Engineer: How does a nanobody grip a surface where greasy side chains sit among histidines and charged groups? That is the problem at this site on immunity protein Imm1 from Streptoalloteichus.

The target sequence is: MAHQLEVYYEFEHDDEPVVVATPEQAGEVLERMRAAYAGRRPVMAQVVIAGSTGFEHLHVGVDGEVGVVSFTGPAGGFHSLGDPAPGEVTFYYGGHNRELPANARVPLADVKHAMAEFLTSGGKRPSCLRWQPMAMM

The starting nanobody is: QVQLVESGGGLVQAGGSLRLSCAASGSTFIIESMGWYRQAPGKERELVAAIDVSFNRTYYADSVKGRFTISRDNAKNTVYLQMNSLKPEDTAVYYCAAIVFSRSRFYWGQGTQVTVSS

Predicted starting complex, target first:
């Protein structure tokens, strides 16, 4: 079964999301996000499987040559886990800031692979990344 | 800081119904998703039902499908769990949970006991 993604990173996408049908298109949308927000702010998108009633979704963030990935599903919420780093980083989504741990940053190539795997698996948590659970409060 | 407060638990006979409520309060926050977990003595906590805010998509564990319904009241930042046709196996502490988008963090309530007697 072939899947598609719906990607939301601008207000107009609420009515007309960016559709991604191939791993190549997943990389292309992330490059568009990077270019659109270059020199401004790190940007984040929400990503779901088109037409799915399933609970799973990603958030993917882009900041130059690096980015972040969050996965939410029935087993909980998770962030990508990259190199050790203290503190937090902030990404812009939907008129709001979202804080993530700074050690969630991974190379942009890894964000692209994760988004492609989410597409091809039909919404499973990408196995190509290391993951940390979201902090519990 | 975000706080989640559950209510509606109690003792009920098998076949009965209960409605759990969970209200989210605190400083300015954006909720990504809300849900209910349960934990019976000696067992791991399990997700029972969840609803995402962006698309109102729902999840139900197989053990509760057709009996439980999750719903949300946007105006009150409140999520509900309608539990019908209750079974002794549903006996557990039920925890409200939320992912708060702006903090990228998972928040829990203190839990409410549900006891289903034969």

Analyst: It has to cover the nonpolar patches without burying polar groups that lack partners. Every structure and outcome here is computed, and none comes from a binding measurement. Numbering runs sequentially along each chain, not by an antibody scheme, and all swaps are in the binder.

Engineer: What does I30L+F101S+R105Y do?

Analyst: It is expected to reduce affinity sharply. Originally, I30 in CDR1 touches target H96. In CDR3, F101 lies against target H59, Y93 and R98, while R105 pairs with target E88 and contacts A135 and M137. The variant has no reliable placement, so new contacts cannot be read. Losing the F101 ring may matter, but no swap is isolated.

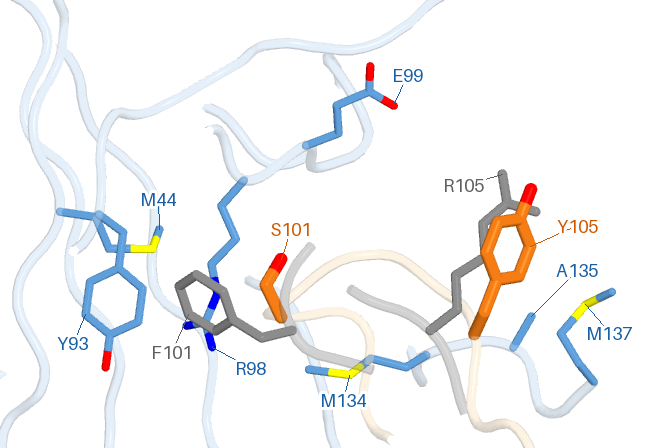
F101S and R105Y near target Y93, R98, A135 and M137, with old side chains gray, new ones orange and target residues blue. Dashes in these pictures mark polar contacts in a single prediction; a bond that most other predictions lack is treated as absent in the text.

Engineer: And R105L alone?

Analyst: This too is expected to reduce affinity greatly. Leucine cannot form the salt bridge to target E88, which may be important in this starting context, but the binding mode is too uncertain to confirm that.

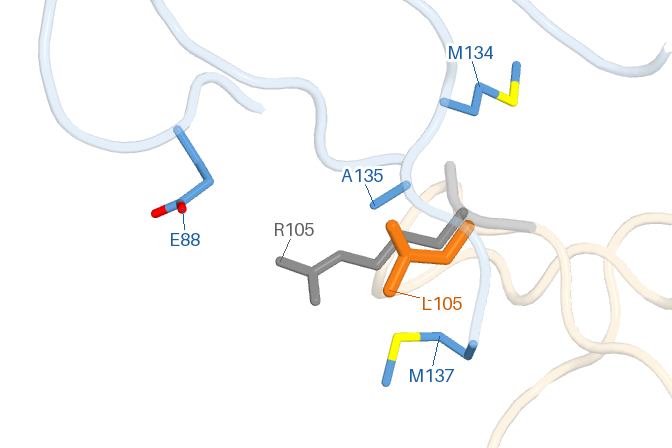
R105L with target E88, M134, A135 and M137.

Engineer: How about F55D+F106H+Y107Q?

Analyst: The design is expected to reduce affinity by a wide margin. Binder F55, in CDR2, covers target Y8, Q46 and V48. In CDR3, F106 and Y107 rest against target M136 and M137, respectively. Making all these rings more polar plausibly weakens nonpolar contact, though no dependable arrangement emerges.

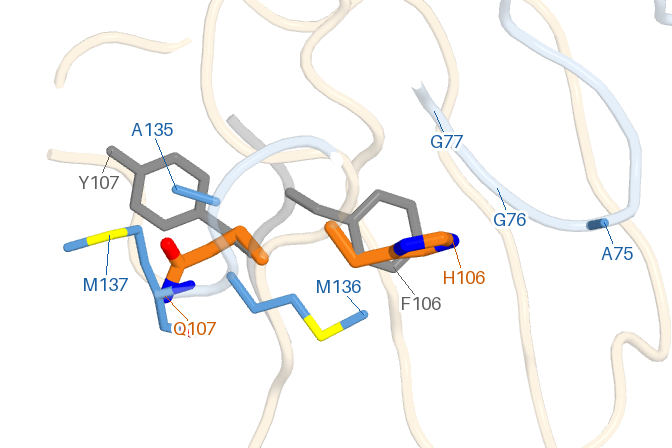
F106H and Y107Q, laid onto the earlier design's pose, near target A135, M136 and M137.

Engineer: What about F55Y+R57S+R103K?

Analyst: Again, it is expected to reduce affinity heavily. Tyrosine adds a hydroxyl to the ring beside target Y8 and V48. Serine lacks the reach of R57, which touches target V48 and T53 and hydrogen bonds to the G54 backbone. R103 only grazes target E99. With the docking unresolved, the cause stays open, and the start remains the running best.

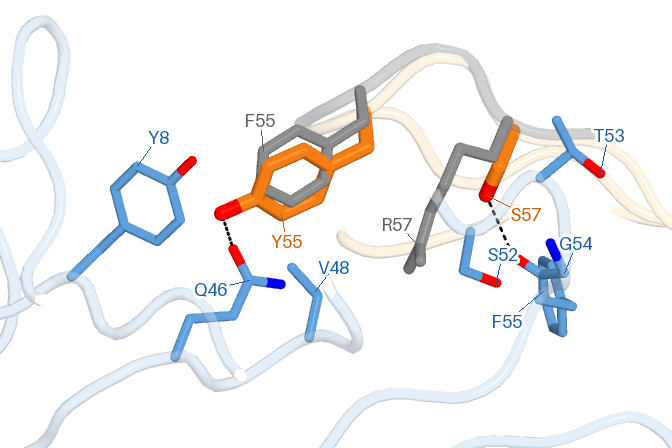
R57S and F55Y near target Y8, V48, T53 and G54.

Engineer: What happens with D52I+I99Q+R105L?

Analyst: It is expected to enhance affinity, and becomes the running best. In CDR2, I52 keeps the aspartate's contact with target F55, offering that ring hydrocarbon instead of charge. At CDR3 position 99, contact with target M134 gives way to a hydrogen bond with T72. L105 loses the salt bridge but stays against target A135 and M137. Binder E32 also shifts its hydrogen bonds from target H57 and T72 to H59 and Y93. Since R105L fares badly alone, its companions apparently compensate or change its setting, but their shares cannot be separated.

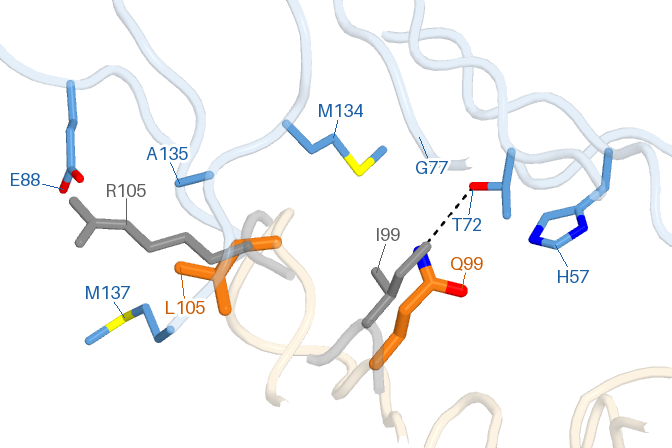
R105L and I99Q near target T72, E88, A135 and M137.

Engineer: With those carried forward, what does Y107S do?

Analyst: That swap is expected to reduce affinity drastically. Tyrosine lies against target M137, whereas serine holds no lasting contact, and binder E32 loses target Y93. Methionine sits well against aromatic rings, and serine is probably too small to substitute.

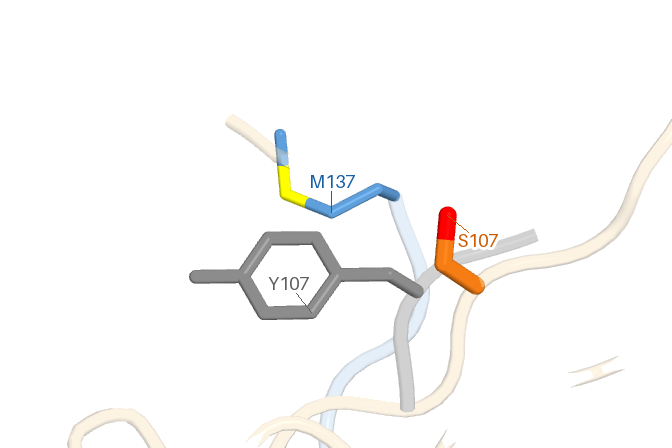
Y107S beside target M137.

Engineer: And F55I in the binder?

Analyst: It is expected to enhance affinity greatly, giving a new running best. Isoleucine keeps target Y8 and V48 but releases Q46. Nearby, binder I52 gains target H57, while R57 trades a salt bridge with target E6 for contact with S52 and a hydrogen bond to the I49 backbone. A compact, branched side chain may let CDR2 settle more snugly.

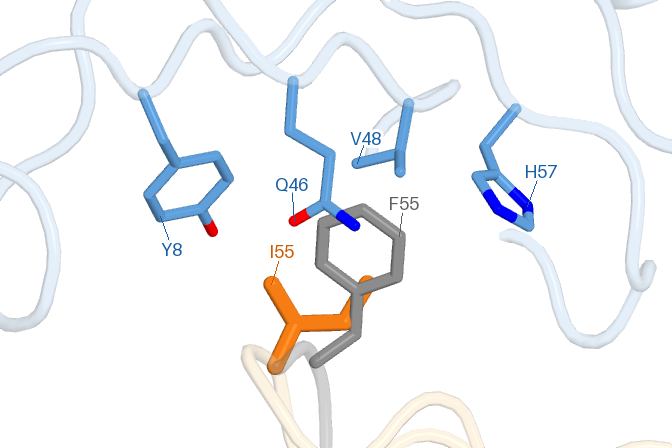
F55I among target Y8, Q46, V48 and H57.

Engineer: How does I30V+S104K+L105V fare?

Analyst: This combination is expected to reduce affinity substantially. Both valines retain their predecessors' partners. K104, in CDR3, gives up the serine's contact with target L100 and reaches H59, S70, H79 and M134, but brings its positive charge close to target R98. Binder Q99 loses its bond to target T72, and binder Y59 leaves target P74. Repulsion may outweigh the added contact, though lysine is not tested alone.

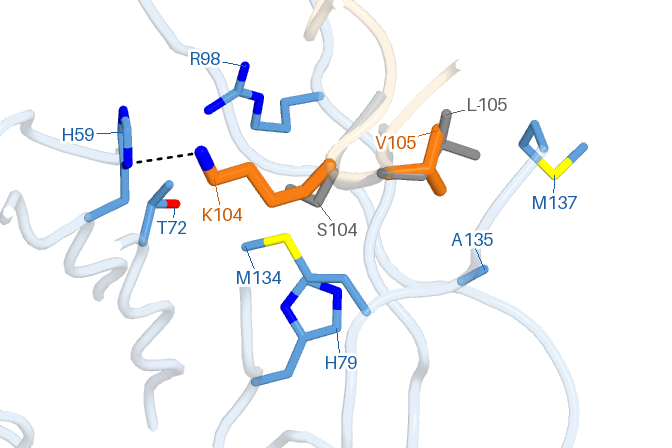
S104K and L105V near target H59, H79, R98 and M137.

Engineer: What about Y107M?

Analyst: It is expected to reduce affinity, though less than serine does in its own comparison. Methionine still touches target M137, but binder E32 loses target Y93 and its salt bridge to R98, moving toward H57. A flat ring may steady the binder better than a flexible chain.

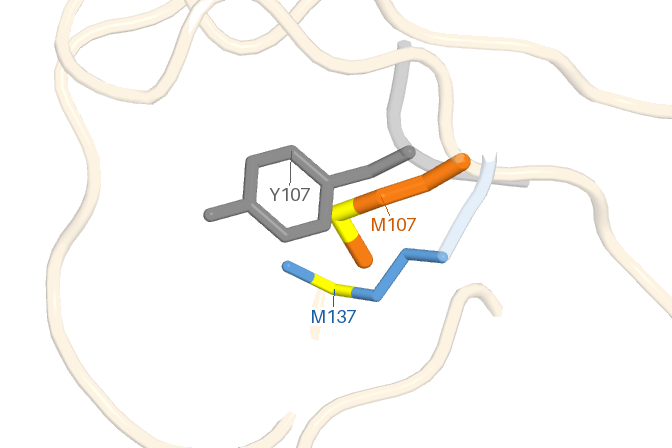
Y107M beside target M137.

Engineer: And T58I?

Analyst: Predicted affinity is essentially unchanged, so the running best stands. Either residue at this CDR2 position merely brushes target T53, leaving little to gain or lose.

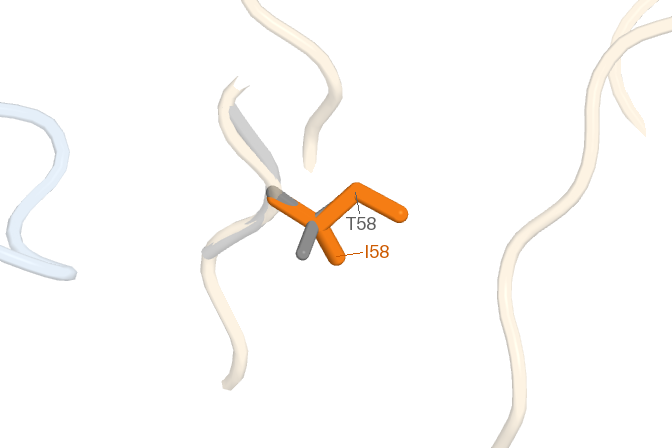
T58I, with no target residue close enough to be drawn.

Engineer: What does I52A do?

Analyst: Alanine is expected to reduce affinity severely. Isoleucine touches target F55 and H57, and the methyl group holds neither. Binder I55, R57 and Y59 also lose target V48, S52 and P74, respectively. Bulk here seems to brace the whole loop.

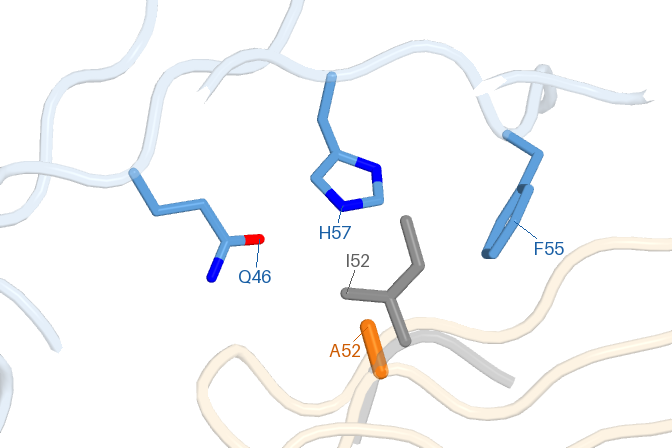
I52A near target Q46, F55 and H57.

Engineer: And R103A, in CDR3?

Analyst: Affinity is expected to stay about level, and the swap is not kept. Arginine's salt bridge with target E99 disappears, leaving alanine at the fringe. Binder S102 loses a hydrogen bond to that residue's backbone, while S104 gains one. The charge pair appears dispensable, as exposed ones often are.

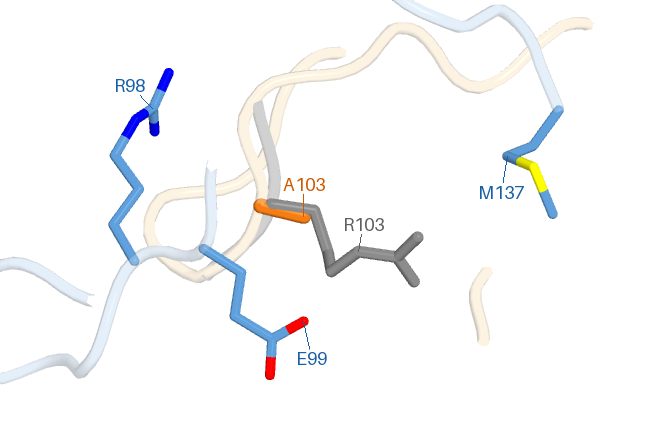
R103A near target R98, E99 and M137.

Engineer: How about I30S+E32D+R103L?

Analyst: Together they are expected to reduce affinity. S30 lets go of target H96. In CDR1, the shorter D32 keeps the salt bridge to target R98 but loses glutamate's hydrogen bonds to H59 and Y93. L103 hardly reaches target E99. Because alanine is tolerated at 103, the CDR1 swaps are the likelier causes.

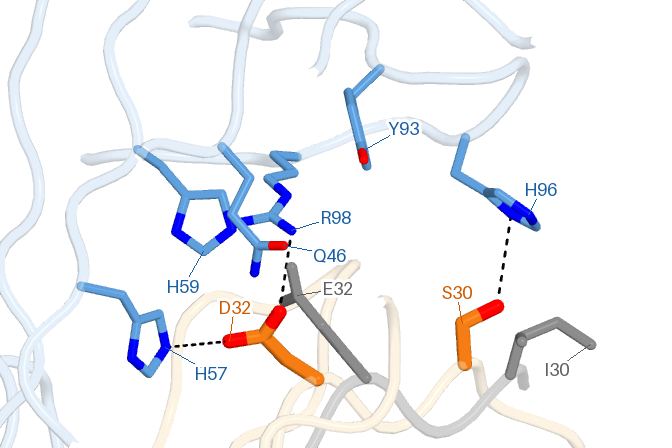
E32D and I30S near target H59, Y93, H96 and R98.

Engineer: What comes of M34I?

Analyst: It is expected to enhance affinity, and joins the running best. Neither residue at this CDR1 position has a persistent target contact, so direct contacts do not explain the gain. Binder E32, S33 and R57 newly lean against target H59, F55 and T53, respectively, suggesting an indirect effect on loop shape.

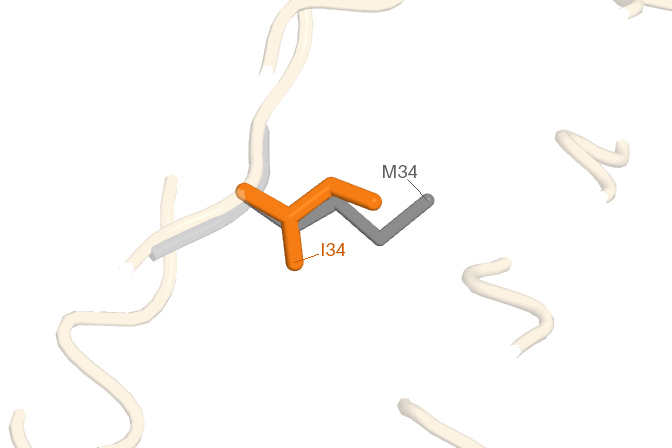
M34I, with no target residue near enough to appear.

Engineer: And I55V+R57N+Y107V?

Analyst: This design is expected to reduce affinity markedly. V55 still meets target Y8 and V48, and V107 still meets M137. N57 hydrogen bonds to the backbone of target S52 and G54, but loses arginine's bond to I49 and its nonpolar contact with V48, S52 and T53. Each side chain shrinks, so a looser fit is plausible, without any one swap being singled out.

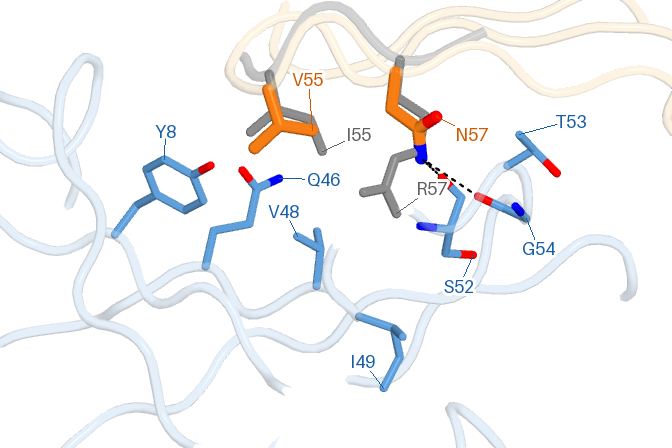
R57N and I55V near target Y8, V48, I49 and S52.

Engineer: Which design is best overall?

Analyst: The one carrying M34I+D52I+F55I+I99Q+R105L. It is expected to enhance affinity greatly over the start, and its modelled interface is confident.

Its sequence is: QVQLVESGGGLVQAGGSLRLSCAASGSTFIIESIGWYRQAPGKERELVAAIIVSINRTYYADSVKGRFTISRDNAKNTVYLQMNSLKPEDTAVYYCAAQVFSRSLFYWGQGTQVTVSS

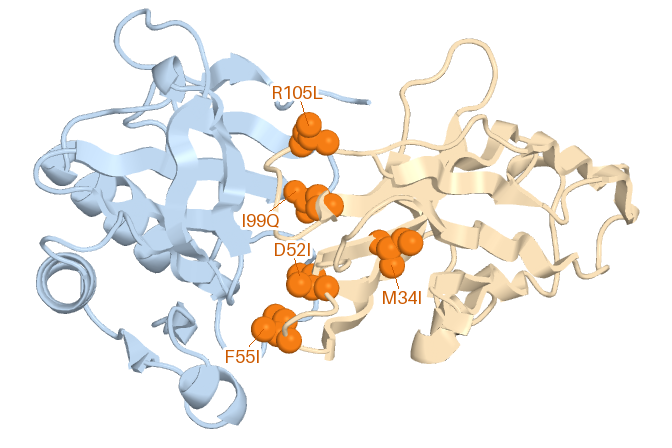
The final complex, target pale blue and binder pale orange, with side chains that differ from the start as orange spheres.

Engineer: So what does this target want from a binder?

Analyst: The predictions favor isoleucine at binder 52, against target F55 and H57, and at 55, against target Y8 and V48. They favor tyrosine at 107 beside target M137, where binder F106 and W108 also make backbone hydrogen bonds, and isoleucine at 34 behind the interface.

With less certainty, because the evidence comes from combined swaps, they favor long polar side chains: E32 for target H59, Y93 and R98, R57 for the target backbone at I49 and S52, and Q99 for target T72. Binder I30 and F101 keep nonpolar contact around target H96, while L105 succeeds only with its companion swaps. Positions 58 and 103 look tolerant. The predictions argue against shrinking 52, removing the ring at 107 and, tentatively, placing a positive charge at 104 beside target R98.